Scientist: The target is a DUF6916 domain-containing protein from a Saprospiraceae bacterium: MNIATFQELVGQEFKVTFSEEHEYMLTLAKVLEGNPIPELELEPYTLEFIGDVDSPVYSQGSFVVNHEKLGDMTLFLIPRQPDKNGIYYDCIVS

The starting nanobody, numbered sequentially along its chain, is: QVQLVETGGGLVQPGGSLRLSCTASGFTFDLFIMTWYRQAPGKQRELVAVINGDGSKANYTDSVRGRFTISRDNTKNMVYLQMNSLKPEDTAVYYCNVYGFDSWGQGTQVTVSS

Folding the sequences together gives this model.
Amino acid sequence: MNIATFQELVGQEFKVTFSEEHEYMLTLAKVLEGNPIPELELEPYTLEFIGDVDSPVYSQGSFVVNHEKLGDMTLFLIPRQPDKNGIYYDCIVS
Amino acid sequence: QVQLVETGGGLVQPGGSLRLSCTASGFTFDLFIMTWYRQAPGKQRELVAVINGDGSKANYTDSVRGRFTISRDNTKNMVYLQMNSLKPEDTAVYYCNVYGFDSWGQGTQVTVSS
């Protein structure tokens, strides 16, 4: 799986299972290119997921994330500070 | 749950070699940057090596560059650290991890001593 695969899915919803009976639809809002951490000197990219502003904020962890075209993935999601648009989770991949 | 199990440590003489292995589970392995860290007694944990998801790019801390090689086998969910030309200053507990993950396994002890 590569960056282009996710870029084609920007704007689409992914089902994230945070825990038993706590599933939410998050939107893949952006795919951010480049090095988010300069000392790595690798070419990672960040998947930015956004949830409804009224949703609970979950701590970082690995969660099952589903999309119809990709199936189930287990992704490590890192929460960011929420804003007026929603609750953000970052997934750093390469 | 993310699980990372390090193996392959041991006692070796200076100039010797060891190969560490890390078995990973609980996440979609080939999407994530994998790391090796080490921690010597009384010192902070330090980054040793890093490898991208498909294994095509790697980087190393200066003290191990040219002696250590990180690799991965995405069909087996394994990360390796080949350690050559070992020195006493390489003595430490070695940990593998997913980049950004804030929890650590037990690690594997490497001791380089004559």
């Amino acid at each position: 799986m590569n960056i282009a695969t996710f870029q084609e899915l920007v704007g689409q919803e992914f089902k994230v299972t945070f825990s038993e009976e706590h599933e939410y639809m998050l939107t893949l809002a952006k795919v951010l290119e480049g090095n988010p951490i300069p000392e790595l000197e690798l070419e990672p990219y960040t998947l930015e997921f956004i949830g409804d502003v009224d949703s609970p904020v979950y701590s970082q962890g690995s969660f099952v994330v589903n999309h119809e075209k990709l199936g189930d993935m287990t992704l490590f999601l890192i929460p960011r500070q929420p804003d007026k648009n929603g609750i953000y989770y970052d997934c750093i991949v390469s | 749950q993310v699980q990372l199990v390090e193996t392959g440590g041991g006692l070796v003489q200076p100039g010797g070699s060891l190969r560490l292995s890390c078995t990973a589970s609980g996440f979609t392995f080939d999407l994530f940057i994998m790391t090796w860290y080490r921690q010597a007694p009384g010192k902070q944990r330090e980054l040793v090596a890093v490898i991208n998801g498909d294994g095509s790019k790697a980087n190393y801390t200066d003290s191990v560059r040219g002696r250590f090689t990180i690799s991965r086998d995405n069909t087996k969910n394994m990360v390796y650290l080949q350690m050559n030309s070992l020195k006493p200053e390489d003595t430490a507990v070695y940990y593998c991890n997913v980049y950004g993950f804030d929890s650590w396994g037990q690690g594997t002890q490497v001791t380089v001593s004559s």

Colleague: All the structures and binding outcomes here are predictions, with no measurements behind them.

Scientist: The first mutant combines G26->L and F32->I in the binder's CDR1. The G26 backbone hydrogen-bonds to target S62, and F32 nestles against target L75, F76, C91 and V93. What happens?

Colleague: Predicted affinity falls sharply, and no reliable binding pose emerges. Isoleucine may fill that hydrophobic patch less well than a flat ring, though G26->L could share the blame.

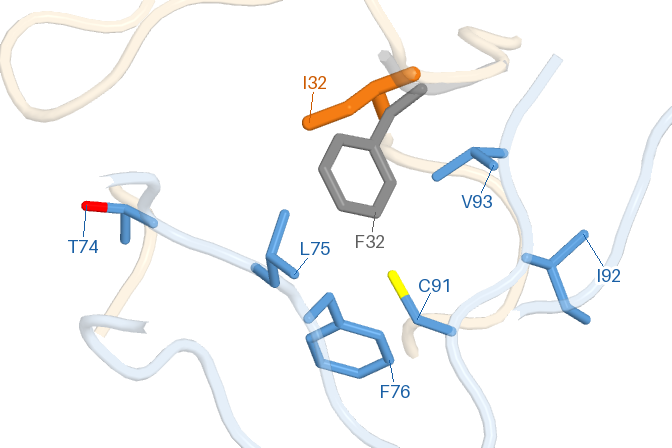
F32->I overlaid on the parent's pose near target L75, F76, C91 and V93, with the old side chain gray, the new one orange and target residues blue. Only one of the repeated predictions is pictured each time, with dashes for its possible hydrogen bonds; the text counts only contacts that most of the models share.

Scientist: What about F32->Y alone, at the same patch?

Colleague: It is predicted to be deleterious, and its placement on the target is uncertain. Tyrosine adds only a hydroxyl, so the site probably lacks room or a hydrogen-bond partner for it.

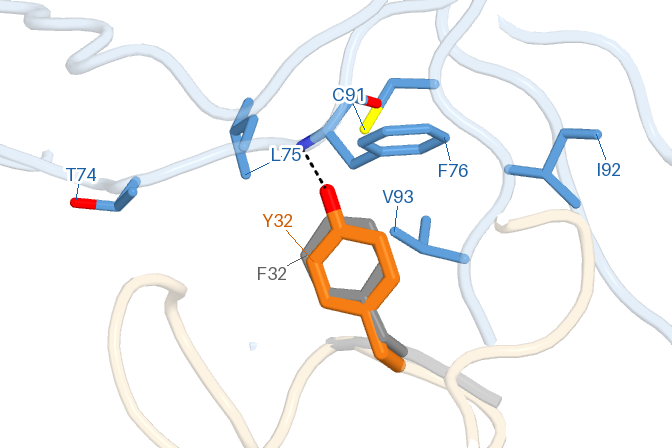
F32->Y beside target L75, F76, C91 and V93.

Scientist: Next, F32->L comes with G100->M in CDR3, where the glycine just grazes target F76.

Colleague: That is a much poorer predicted binder, with no dependable pose. Leucine is hydrophobic but may not reproduce the ring's fit, and methionine could crowd the loop. The pair doesn't separate these effects.

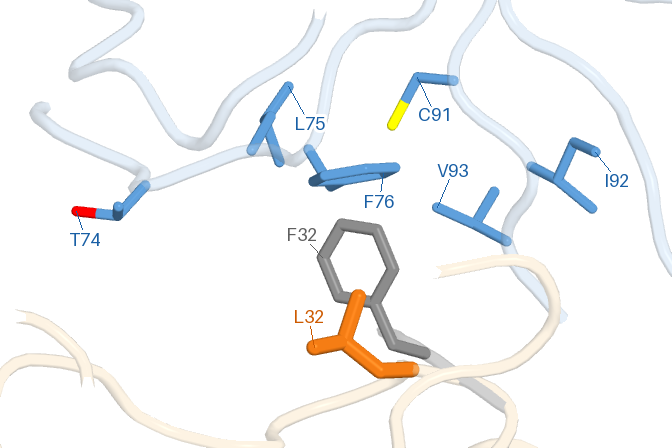
F32->L overlaid on the parent's pose, near target L75, F76, C91 and V93.

Scientist: Suppose F32->Y is paired with G53->T. That CDR2 glycine's backbone hydrogen-bonds to target S94.

Colleague: Predicted affinity drops far below the parent's, and the contacts can't be assigned. The loss exceeds that of F32->Y alone, suggesting that threonine adds a cost, perhaps by crowding the target's C-terminal S94.

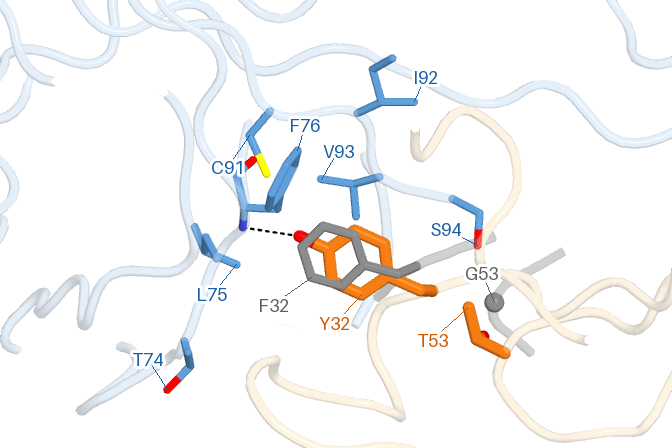
F32->Y and G53->T with target L75, F76, V93 and S94.

Scientist: And F32->I with D102->S? Binder D102, in CDR3, only brushes target Q60.

Colleague: The pair is computed to be strongly unfavorable and yields no trustworthy complex. Both mutants containing I32 fare badly, which points toward the missing ring without isolating it.

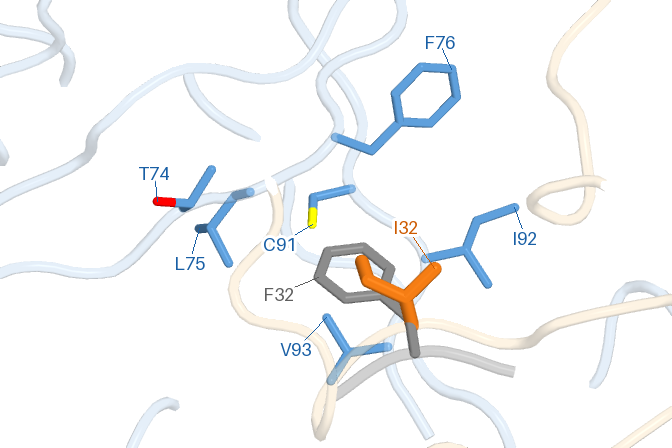
F32->I among target L75, F76, C91 and V93.

Scientist: How do V50->R and Y99->V fare together? V50 in CDR2 rests against target L40 and L42, and Y99 in CDR3 against target I37, L40 and I92.

Colleague: Predicted affinity falls, leaving the pose unclear. A charge beside two leucines could be costly, as could replacing a broad ring with a short valine.

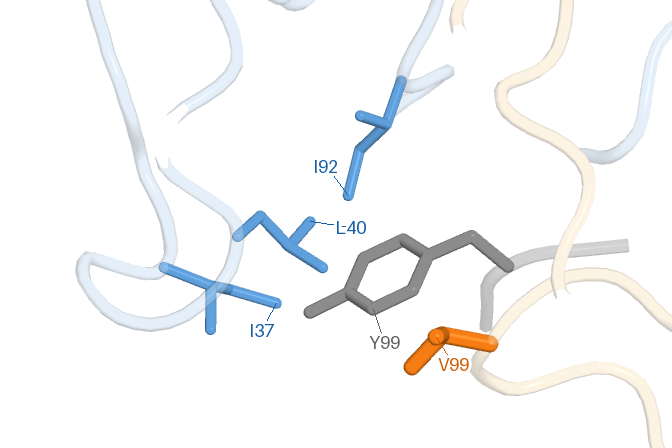
Y99->V overlaid on the parent's pose, with target I37, L40 and I92.

Scientist: Now take F27->I with G53->K. Binder F27 has only a glancing contact with target T74, while G53 makes that backbone bond to target S94.

Colleague: This is a poorer predicted binder, without a settled pose. Lysine might disturb a turn that suits glycine, or isoleucine might alter the shape of CDR1.

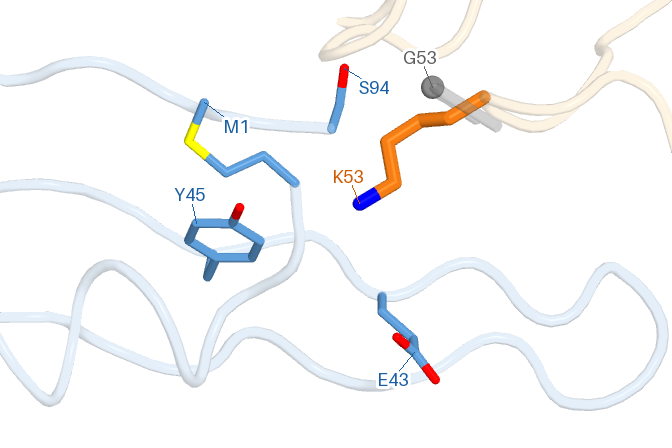
G53->K near target M1, E43, Y45 and S94.

Scientist: What does Y99->D do by itself, replacing the ring that meets target I37, L40 and I92?

Colleague: It is predicted to be very harmful. There is no reliable structure to inspect, but aspartate probably gives up hydrophobic contact while bringing a charge that is costly to remove from water.

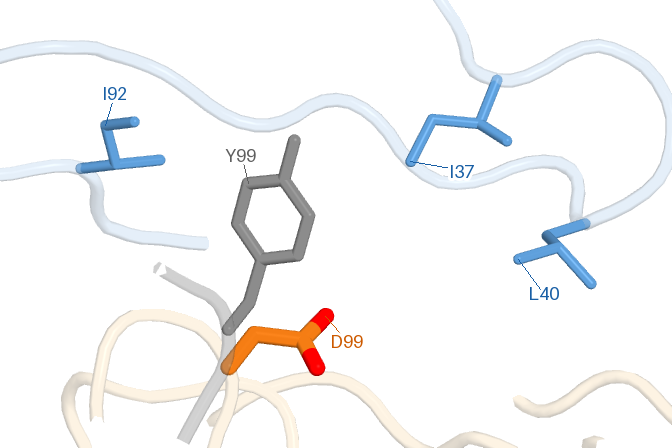
Y99->D beside target I37, L40 and I92.

Scientist: Then consider Y99->F with N52->I. Binder N52, in CDR2, lightly contacts target L42 and S94.

Colleague: The combination is computed to be unfavorable, and the docking is uncertain. The ring survives, so the tyrosine hydroxyl may matter, or N52 may help organize its loop.

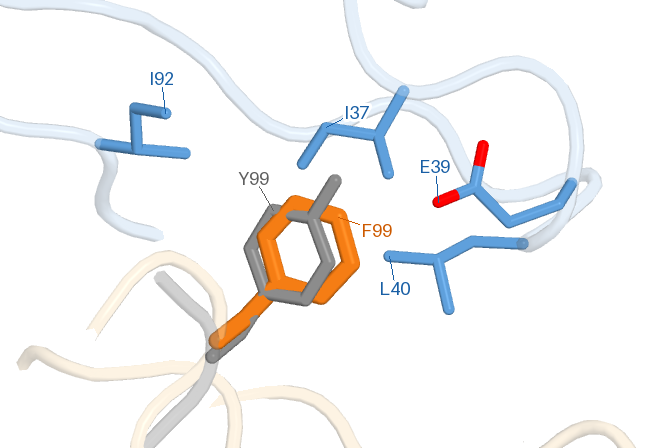
Y99->F with target I37, E39, L40 and I92.

Scientist: Another mutant joins T28->I to F32->I. Binder T28 hydrogen-bonds to the backbone of target T74 through both its own backbone and its side chain.

Colleague: Predicted affinity falls steeply, with no credible pose, so the starting sequence is still the parent. Isoleucine lacks threonine's hydrogen-bonding hydroxyl, but F32->I might explain the loss on its own.

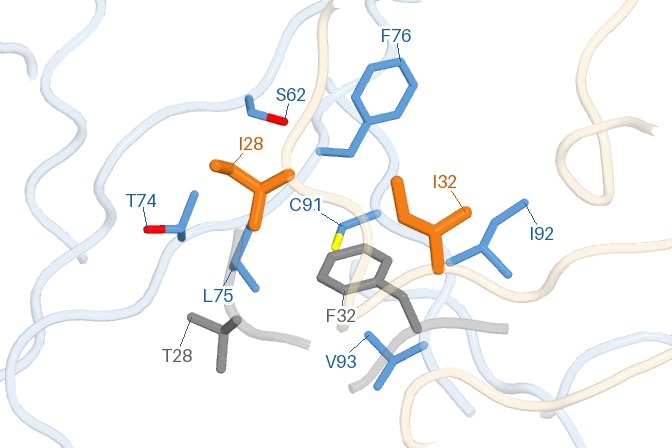
T28->I and F32->I near target S62, T74, F76 and V93.

Scientist: What about F27->S alone, at the binder residue that skims target T74?

Colleague: It is predicted to be strongly deleterious, and the binder can't be placed reliably. So slight a target contact doesn't explain that. The ring plausibly packs within the nanobody and holds CDR1 in shape.

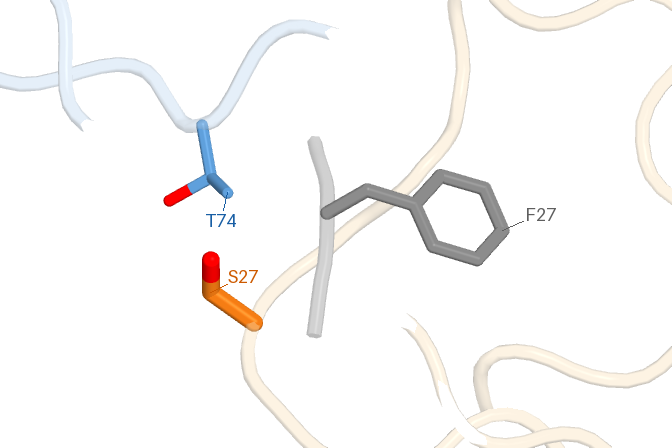
F27->S overlaid on the parent's pose, beside target T74.

Scientist: Next is F101->S in CDR3, where the phenylalanine lies against target F76.

Colleague: Predicted affinity rises, and this mutant becomes the parent. S101 still touches target F76. Binder V2 now reaches that ring too, and the backbones of binder Q1 and V2 gain hydrogen bonds to target S62. Removing the rigid ring may let the nanobody's N-terminus settle onto the target.

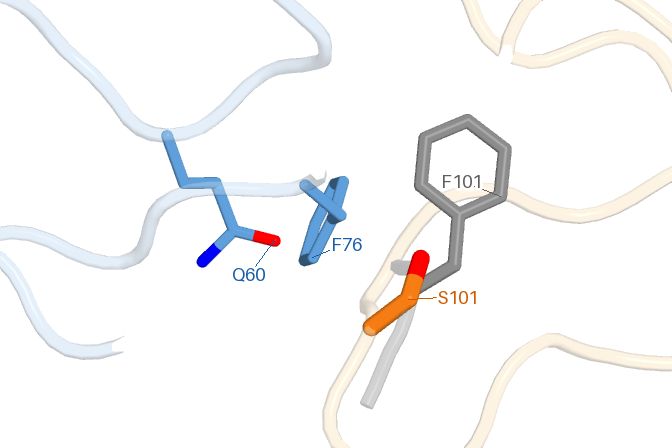
F101->S with target Q60 and F76.

Scientist: On that parent, what does F27->Y do? Binder F27 now sits at the fringe of target S62 and T74.

Colleague: It gives a poorer predicted binder and is set aside. Y27 presses against target S62, the binder's G26 backbone bonds to target T74, and binder L31 meets target V93. However, the new Q1 and V2 contacts disappear. The hydroxyl may shift CDR1 at the expense of the N-terminus.

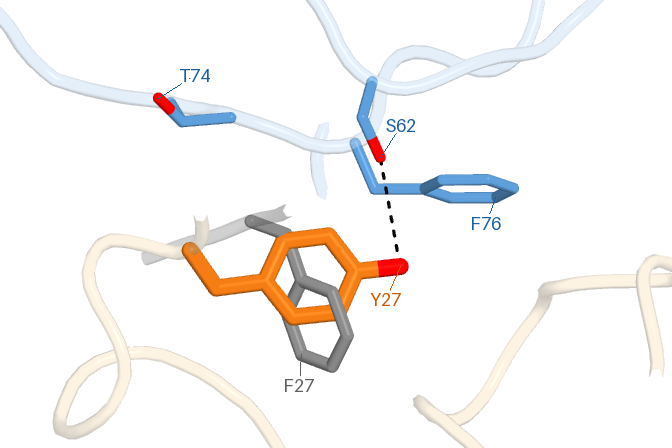
F27->Y near target S62, T74 and F76.

Scientist: And F32->V with Y99->D? In this parent, F32 contacts target L75, F76, C91 and V93, and Y99 contacts target P36, I37 and I92.

Colleague: Together they are computed to be highly unfavorable, with no convincing pose. Both hydrophobic patches lose their aromatic partner, the likely cause given the earlier mutants.

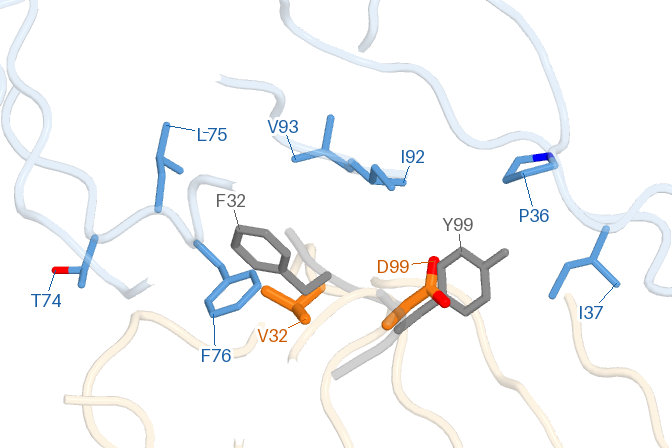
F32->V and Y99->D overlaid on the parent's pose, with target P36, I37, F76, I92 and V93.

Scientist: Now I33->L comes with S101->R. I33 in CDR1 leans on target L42, P44 and S94, and S101 on target F76.

Colleague: The pair is predicted to be beneficial, and both are carried forward. L33 keeps target P44 and S94 but loses L42, while R101 retains target F76. Arginine's flexible chain may lie well along that ring, but the contacts show no gain that explains the result or singles out either mutation.

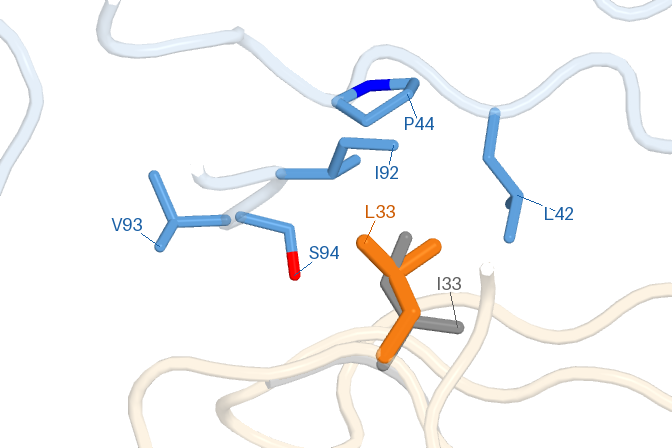
I33->L beside target L42, P44 and S94.

Scientist: What of L31->I with N59->S? Binder L31 shares a backbone-to-backbone hydrogen bond with target S94. N59 in CDR2 touches target L40 and bonds to its backbone.

Colleague: They are predicted to be roughly neutral, so the parent stays. I31 keeps the backbone bond and adds contact with target V93. S59 still touches target L40 but loses the hydrogen bond, and binder Y99 loses contact with that leucine. Gains and losses may cancel, or each may matter little.

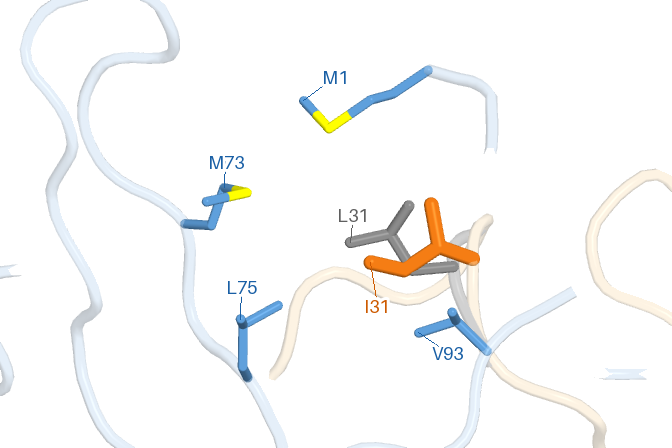
L31->I with target M1, M73, L75 and V93.

Scientist: The next mutant has D30->S and the reversion L33->I. Binder D30 has no consistent target contact, and L33 touches target P44 and S94.

Colleague: It is a better predicted binder and takes over as parent. I33 regains target L42, while S30 likewise finds no lasting partner. The restored contact may help, as may removing a charge near an acidic target. If isoleucine is the better fit, R101 probably drove the earlier gain, but neither is isolated.

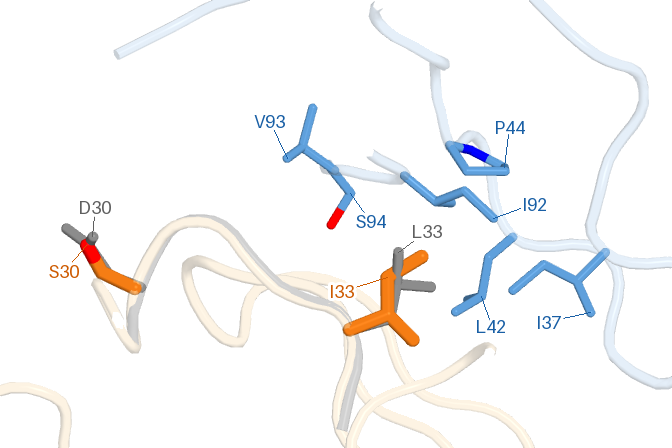
L33->I and D30->S, with target I37, L42, P44 and S94.

Scientist: How about G26->D with V50->A? The binder's G26 backbone bonds to target S62, and V50 contacts target L40 and L42.

Colleague: This is predicted to be helpful, and both mutations enter the parent. D26 preserves the backbone bond, A50 keeps only target L40, and binder Y99 gains a hydrogen bond to the backbone of target P36. The smaller alanine might let that target loop settle closer to Y99, although D26 could also contribute. Position 26 evidently need not be glycine.

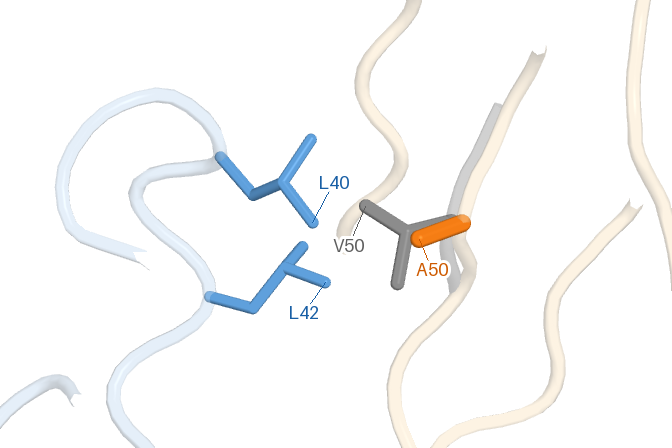
V50->A beside target L40 and L42.

Scientist: And F27->N with R101->A? Binder F27 makes marginal contact with target S62 and T74, and R101 rests on target F76.

Colleague: Predicted affinity falls a long way, and the parent is kept. N27 has no stable target contact, and A101 still touches target F76. Binder D102 gains a hydrogen bond to target Q60, but binder Q1 loses its hold on target G61 and S62. Given F27->S, I suspect lost support for CDR1, though losing arginine may add to it.

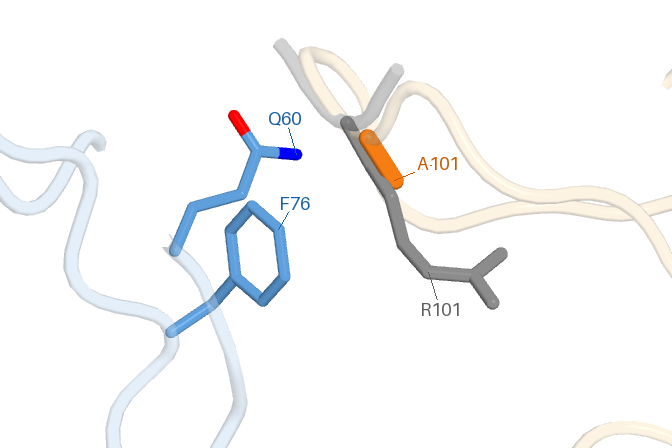
R101->A near target Q60 and F76.

Scientist: Which design is best overall?

Colleague: The one carrying G26->D, D30->S, V50->A and F101->R relative to the start. It is a far better predicted binder, with a confidently modelled interface: QVQLVETGGGLVQPGGSLRLSCTASDFTFSLFIMTWYRQAPGKQRELVAAINGDGSKANYTDSVRGRFTISRDNTKNMVYLQMNSLKPEDTAVYYCNVYGRDSWGQGTQVTVSS

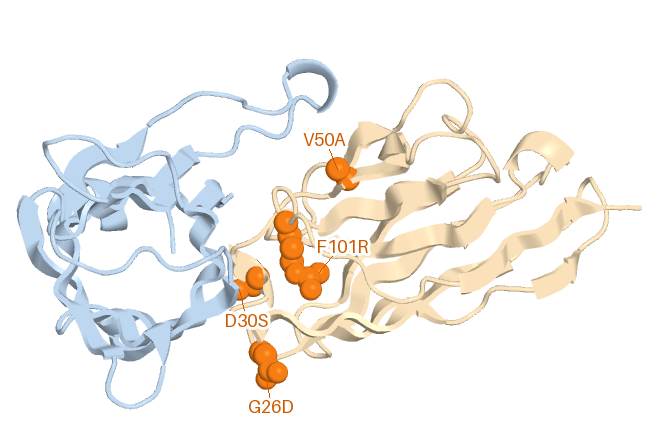
The whole final complex, with the target pale blue, the binder pale orange and side chains that differ from the start as orange spheres.

Scientist: So what does this target want from a binder?

Colleague: The predictions favor aromatic side chains on two hydrophobic patches: binder F32 against target L75, F76, C91 and V93, and binder Y99 against target I37 and I92, with its hydroxyl reaching the P36 backbone. An aliphatic residue at binder position 33 covers target P44 and S94, and isoleucine also reaches L42. Phenylalanine is preferred at binder position 27, probably for loop support.

Polar contacts surround this core in the best model. Binder T28 bonds to target T74, the binder's L31 and G53 backbones to target S94, and binder N59 to the backbones of target E39 and L40. Binder K57 forms a salt bridge with target E43, and binder Q1, V2 and D26 hold target S62. At binder position 101, serine is favored over phenylalanine. The best design has arginine there, along with D26, S30 and A50, but each of these arrives in a pair, so its own contribution is uncertain.

The predictions argue against tyrosine at binder position 32, aspartate at 99, and serine or tyrosine at 27. On the evidence of paired mutations only, they also discourage aliphatic residues at 32 and replacing the glycine at 53.